# Reading side-chain replacements in a minibinder against a Hint domain protein

The target is a Hedgehog/Intein (Hint) domain-containing protein from Alphaproteobacteria: MKRSSRASMRHLGVLRGDGTLRCHDVVLGSARYEIDGYCTRPGEVIGSGEICMAPAELATAVGRRDLELTTEDGRVLALRFSGSRFDSRASTAHADILAGLPAEDEWRR

The starting design is a helical minibinder of 63 residues: QYLTEKEKEEFEEKLASYGKEGRAAYLYLTQKPDKHLAQFKEYLEKNEGSFMELFNKFLEENQ

Modelled complex:
Amino acid sequence: MKRSSRASMRHLGVLRGDGTLRCHDVVLGSARYEIDGYCTRPGEVIGSGEICMAPAELATAVGRRDLELTTEDGRVLALRFSGSRFDSRASTAHADILAGLPAEDEWRR
Amino acid sequence: QYLTEKEKEEFEEKLASYGKEGRAAYLYLTQKPDKHLAQFKEYLEKNEGSFMELFNKFLEENQ
Repeated sequence: MKRSSRASMRHLGVLRGDGTLRCHDVVLGSARYEIDGYCTRPGEVIGSGEICMAPAELATAVGRRDLELTTEDGRVLALRFSGSRFDSRASTAHADILAGLPAEDEWRR
Repeated sequence: QYLTEKEKEEFEEKLASYGKEGRAAYLYLTQKPDKHLAQFKEYLEKNEGSFMELFNKFLEENQ
């Protein structure tokens, strides 16, 4: 029987490193990231986490559409900054990953 | 039953107070029909237990 058909959220792992944030090929800045992945049913991966950048660069990025983060190892993650409150002097903001996450079985190889 | 945009923002902040799991739960729920946010908010108000116990029970009941 498919035990995995039981809906429960399971932590898959973390993508962590230094990368580059861009909007349409325009580099907005270097970014340190820590992104958690979760699985809620077979094949359904979601992810979100923290992006750390120089405050001025982060301020230009929050609220934009079409953001992409290139991870340290070359993976491209589409993301958006989440939450309704941004401190314009902050160096860290929360982001939701829209696309590009590893498949469920590719975490922690 | 649906939440207004202001109510969604307030609920997002409430869920974020549970840490990484709360933020992930909110993200998951926003990828589902909007009624799921309101249903989970009501579920949390009416039930006791740890956040993850309640969220996982909600998922099982609302697949």

The site spans target strands bearing D36, Y38, T40, E44, I46, H94 and D96, plus loops around M9 and S84. Binder helix 2 lies across the strands, helix 4 meets the M9 loop, and helix 1 reaches the S84 loop. All structures and outcomes here come from computational prediction, and none has been measured.

Each mutant is built from and compared with the current lead, initially the starting design. Replacements always refer to the binder.

## Q31R + L59V

Q31 in helix 2 grazes target I46, while L59 in helix 4 rests against target S8. With both replaced, predicted affinity falls sharply, and the starting design stays.

The mutant cannot be placed reliably on the target. Added charge near a hydrophobic residue could be responsible, as could valine's shorter reach and lower helix propensity, but the pair cannot be separated.

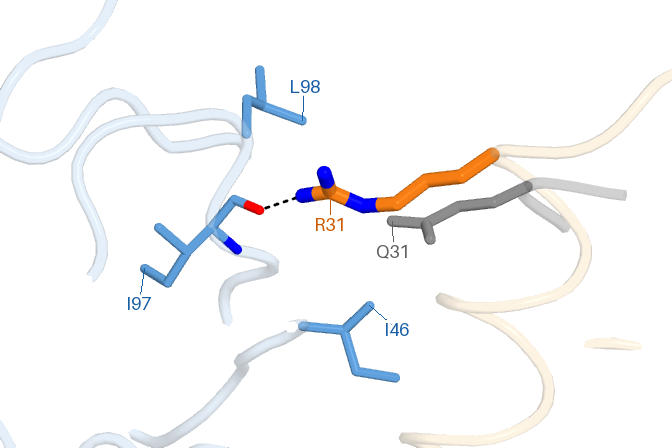
Q31R near target I46, I97 and L98, with the old side chain gray, the new one orange and target residues blue, as in every close-up. Only one of the repeated predictions is pictured each time, with dashes for its possible hydrogen bonds; only those that persist from model to model count as bonds in the text.

## E21Q

E21 in helix 2 makes glancing contact with target M9 and Y38. Changing its acid to an amide is expected to reduce affinity, so it is dropped.

Q21 still brushes M9 but no longer Y38. So small a change explains little, though the negative charge may matter.

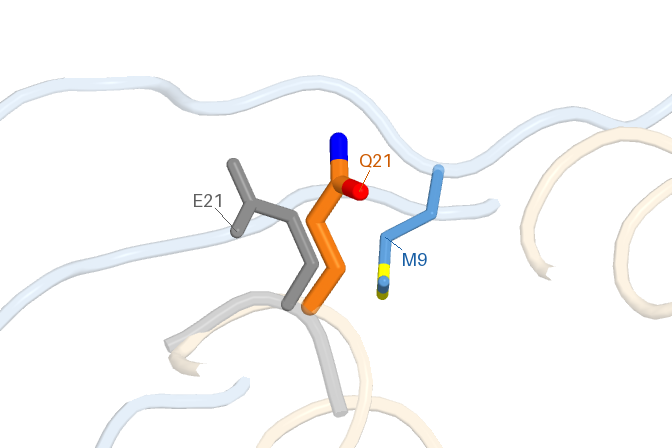
E21Q beside target M9.

## R23T

R23, also in helix 2, lies against target H94. The predicted effect of threonine here is strongly negative, and arginine stays.

No dependable binding arrangement emerges. A short, branched, uncharged side chain probably cannot cover the histidine as arginine does.

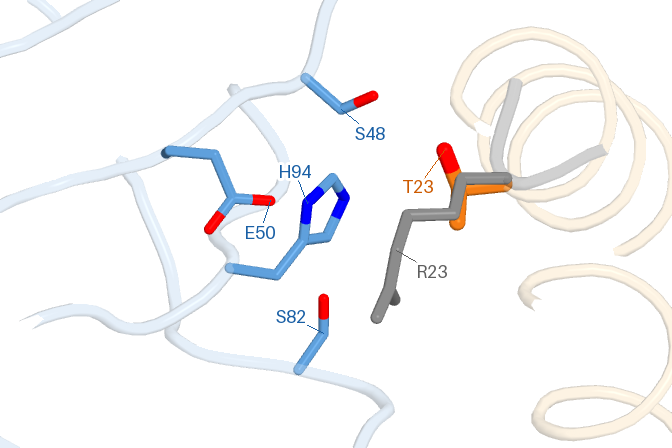
R23T with target S48, E50, S82 and H94.

## E12K + R23H

E12 in helix 1 hydrogen-bonds to the backbone of target G83, and R23 contacts target H94. Together these replacements are expected to hurt, and neither is kept.

K12 bonds to the backbone of target S82 instead, while H23 both touches and hydrogen-bonds to H94. A new hydrogen bond evidently guarantees nothing. Either the charge reversal at 12 or the loss of length and charge at 23 could be the cost.

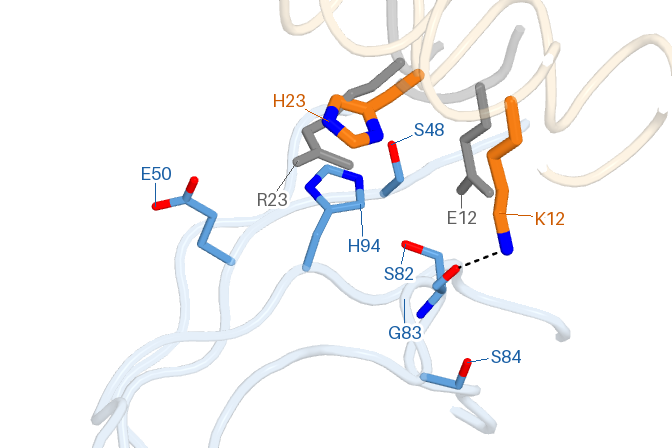
E12K and R23H with target S82, G83, S84 and H94.

## L27H

L27 in helix 2 sits against target I46, G47 and D96. With histidine, predicted affinity rises, and this mutant becomes the current lead.

H27 keeps the D96 contact, gives up the other two and hydrogen-bonds to the backbone of target I97. Binder Y28 now reaches I46. A fairly compact polar ring may suit the edge of an aspartate better than a greasy leucine, though the hydrogen bond's share is unclear.

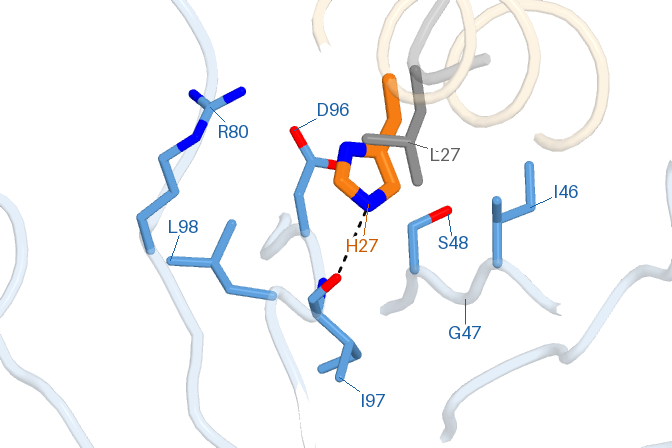
L27H among target I46, G47, D96 and I97.

## R23K + E60K

R23 leans on target H94, and E60 in helix 4 only skims target R6 and A7. The double lysine mutant is predicted to be neutral, leaving the lead unchanged.

K23 preserves the H94 contact, and K60 settles against A7. Unless the effects cancel, lysine seems an adequate substitute at 23, plausibly because it is also long, flexible and positive.

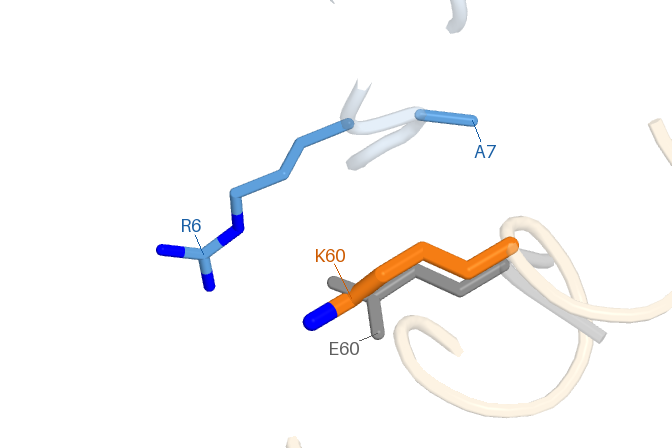
E60K next to target R6 and A7.

## H27A + E60G

H27 contacts target D96 and bonds to the target I97 backbone, while E60 sits lightly by target R6 and A7. Trimming both leaves predicted affinity about level, and the lead stands.

A27 still touches D96 without the hydrogen bond, and G60 grazes A7. Elsewhere, binder E12 gains contact and a hydrogen bond with target S82, and binder T30 bonds to target R80. These may compensate, or the I97 bond may simply be dispensable.

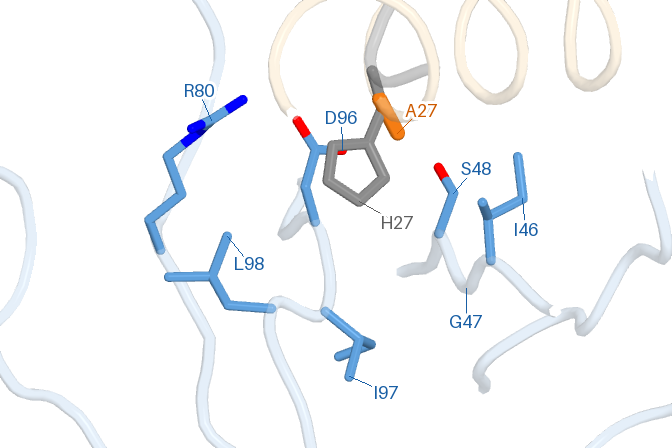
H27A with target I46, R80, D96 and I97.

## E21S + E60D

In the current lead, E21 rests on target M9, and E60 remains at the fringe by target R6 and A7. This pair is predicted to be severely deleterious and is discarded.

The complex has no trustworthy predicted arrangement. Suspicion falls on position 21, since E21Q also lowers predicted affinity and other pairs tolerate changes at 60. Neither replacement is tested alone, however.

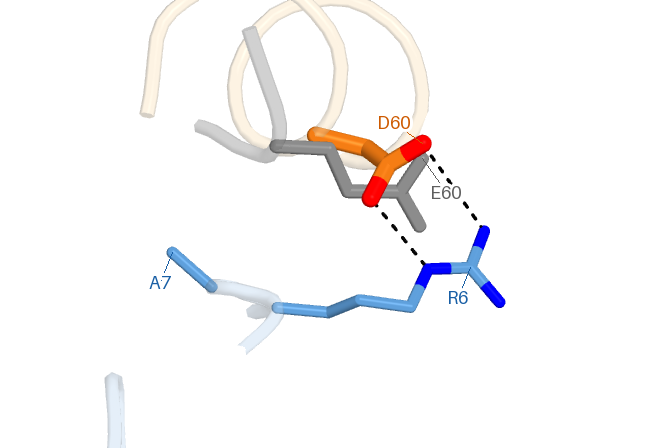
E60D near target R6 and A7.

## A24V

A24 in helix 2 nestles against target M9 and Y38. Valine makes essentially no difference to predicted affinity, so the lead keeps alanine.

V24 holds both contacts and adds target I46, which binder H27 now touches too. Meanwhile binder L59 loses target S8. The hydrophobic patch appears to have room for valine, with gains perhaps offset by that loss.

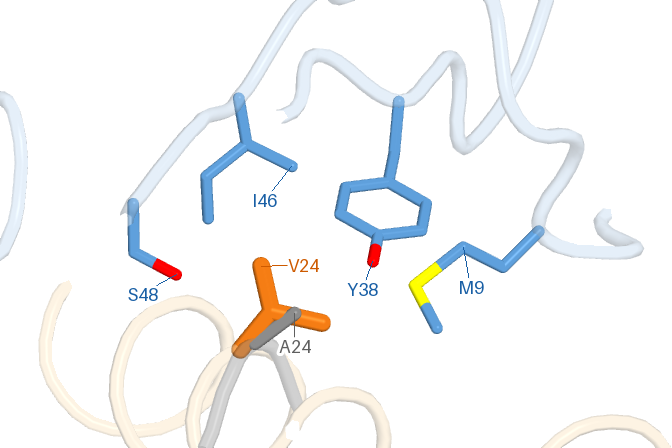
A24V facing target M9, Y38 and I46.

## A25Q

The neighboring A25 has only a slight contact with target M9. Glutamine is expected to reduce affinity drastically and is not adopted.

The mutant lacks a convincing docked position. The old contact hardly explains this, but a larger polar side chain might crowd M9 or disturb the binder's own helix packing.

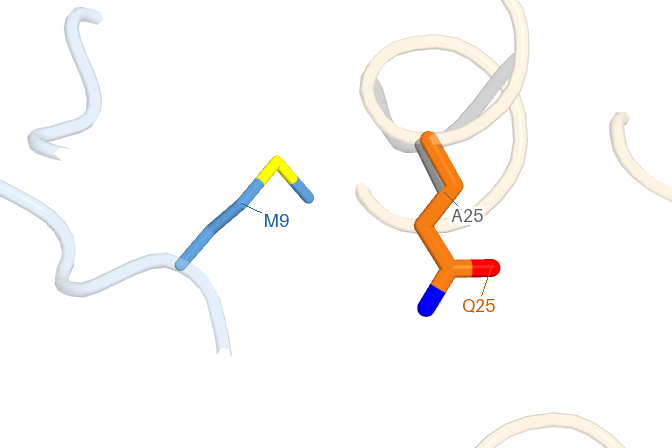
A25Q beside target M9.

## H27Y

H27 meets target D96 and the backbone of target I97. Predicted affinity falls with tyrosine, so histidine remains.

Y27 keeps both the D96 contact and the I97 hydrogen bond, so the contacts alone do not account for the drop. Since alanine is tolerated in a double mutant, while leucine and tyrosine both trail histidine, this spot may dislike bulky, largely hydrophobic groups.

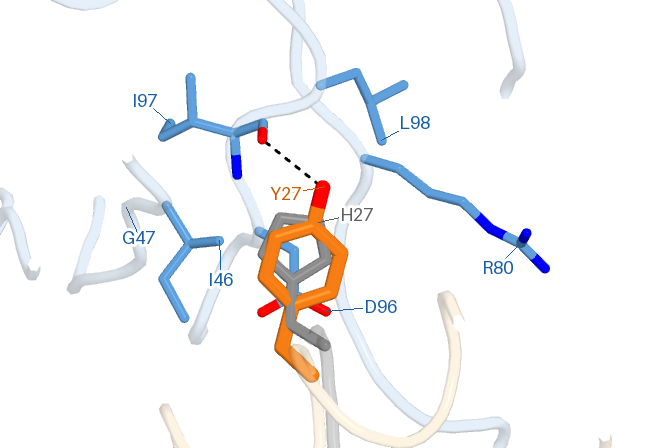
H27Y among target I46, G47, D96 and I97.

## R23F

Here phenylalanine takes the place of the arginine lying against target H94. The predicted effect is large and negative, and the lead is retained.

F23 still contacts H94, so touching that ring is apparently insufficient. Across threonine, histidine, lysine and phenylalanine, only the lysine mutant holds level, which suggests a need for positive charge on a flexible chain.

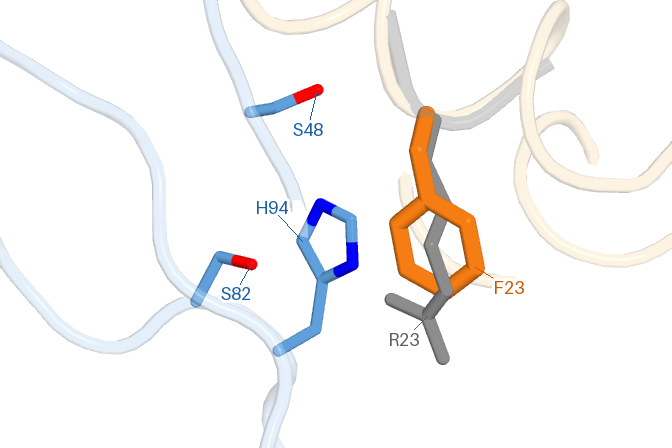
R23F with target S48, S82 and H94.

## K20I + K32N

K20 in helix 2 lies against target D36 and forms a salt bridge with it. K32, in the loop after that helix, pairs with target E44 while sitting near the like-charged target R41. Replacing both is expected to hurt badly, and the lysines stay.

No reliable complex is predicted. Neither new residue can form a salt bridge, which likely outweighs any relief of repulsion from R41. Which lysine matters more is unresolved.

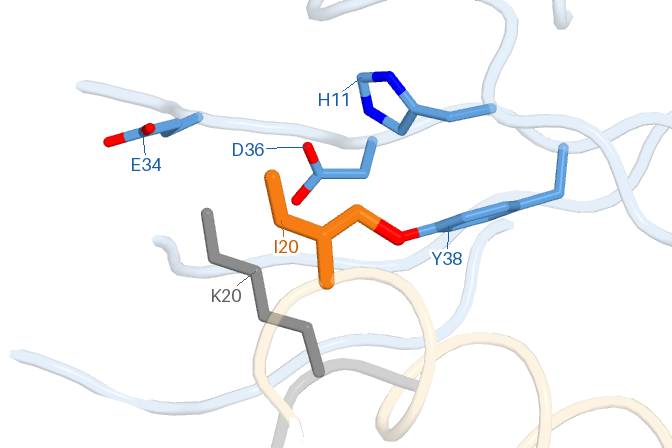
K20I near target E34, D36 and Y38.

## N56S

N56 in helix 4 touches target S8 and hydrogen-bonds to the backbone of target M9. Predicted affinity falls steeply with serine, which is rejected.

S56 keeps the S8 contact but loses the hydrogen bond. Serine is probably too short to reach the backbone, and this single replacement points to that bond as an anchor for helix 4.

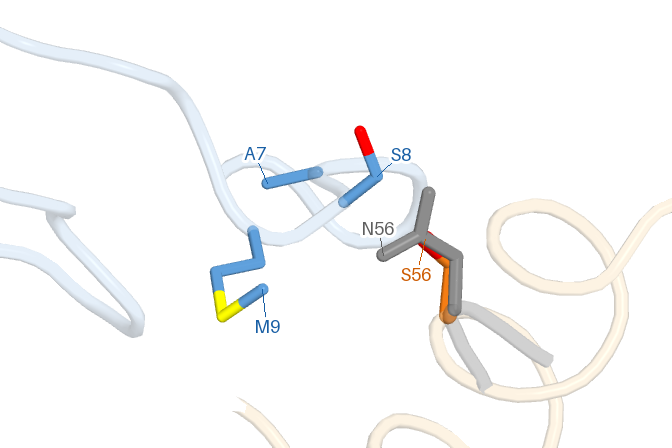
N56S along target A7, S8 and M9.

## A24V + Y43I

A24 contacts target M9 and Y38, whereas Y43 in helix 3 has no lasting contact with the target. The combination is expected to enhance affinity and becomes the current lead.

V24 now touches target M9, Y38, I46 and G47, and binder H27 gains I46. I43 still makes no stable target contact. Because A24V alone is predicted to be neutral, Y43I appears to contribute, either independently or together with valine. It may adjust the binder's internal packing, but the interface contacts cannot show that.

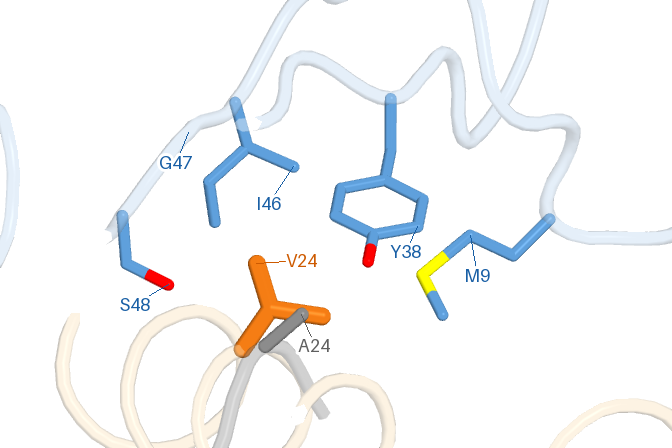
A24V against target M9, Y38, I46 and G47.

## E9D

Binder E9 in helix 1 just brushes target S84. Shortening it to aspartate is predicted to be neutral, so it is not carried forward.

D9 sits more closely against S84, and binder E21 gains contact with target M9. Either acid seems acceptable at this edge of the site.

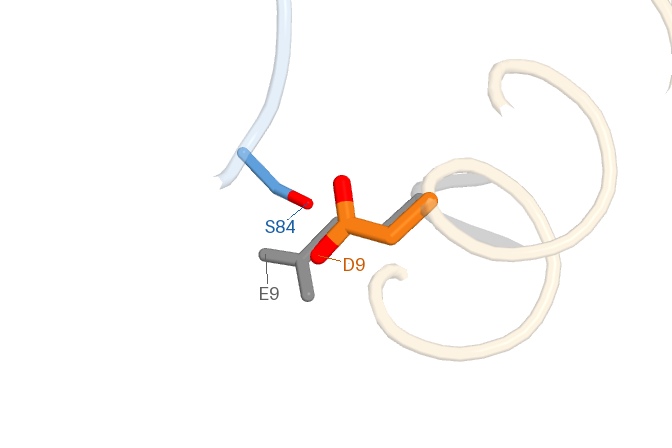
E9D beside target S84.

## The final design and what the target favors

The best design overall carries A24V + L27H + Y43I: QYLTEKEKEEFEEKLASYGKEGRVAYHYLTQKPDKHLAQFKEILEKNEGSFMELFNKFLEENQ

Its interface is modelled with confidence, and its predicted affinity is far above that of the starting design.

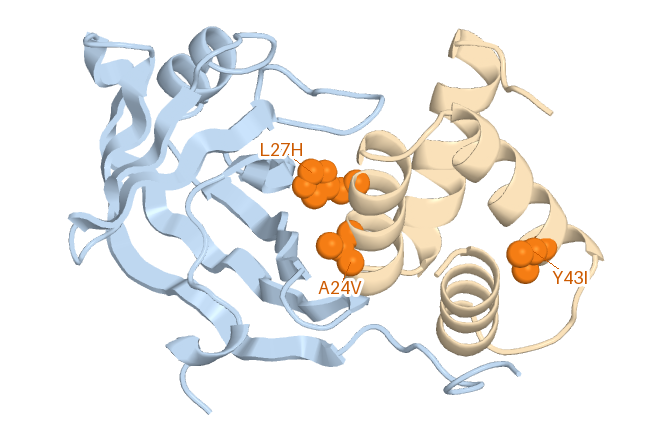
The whole final complex, with the target pale blue, the binder pale orange and side chains that differ from the start as orange spheres.

The predictions favor an interface centered on helix 2. Binder position 24 takes a small hydrophobic residue against target M9 and Y38, with valine coming out ahead only alongside I43. Histidine suits position 27 beside target D96 and I97, although alanine may serve, and binder Y28 covers target T40 and I46. In helix 4, M52 and F55 lie against target M9, while N56 supplies an amide that reaches its backbone.

Around that center, the predictions favor long, positive side chains: arginine or probably lysine at 23 against target H94, and lysines at 20 and 32 opposite target D36 and E44. Glutamate is preferred at 21 and alanine at 25, while positions 9 and 60 look more forgiving.

The changes to avoid, on these predictions, are short or aromatic residues at 23, tyrosine at 27, glutamine at 21 or 25, serine at 56, removal of both salt-bridging lysines, and the pairs Q31R + L59V and E21S + E60D.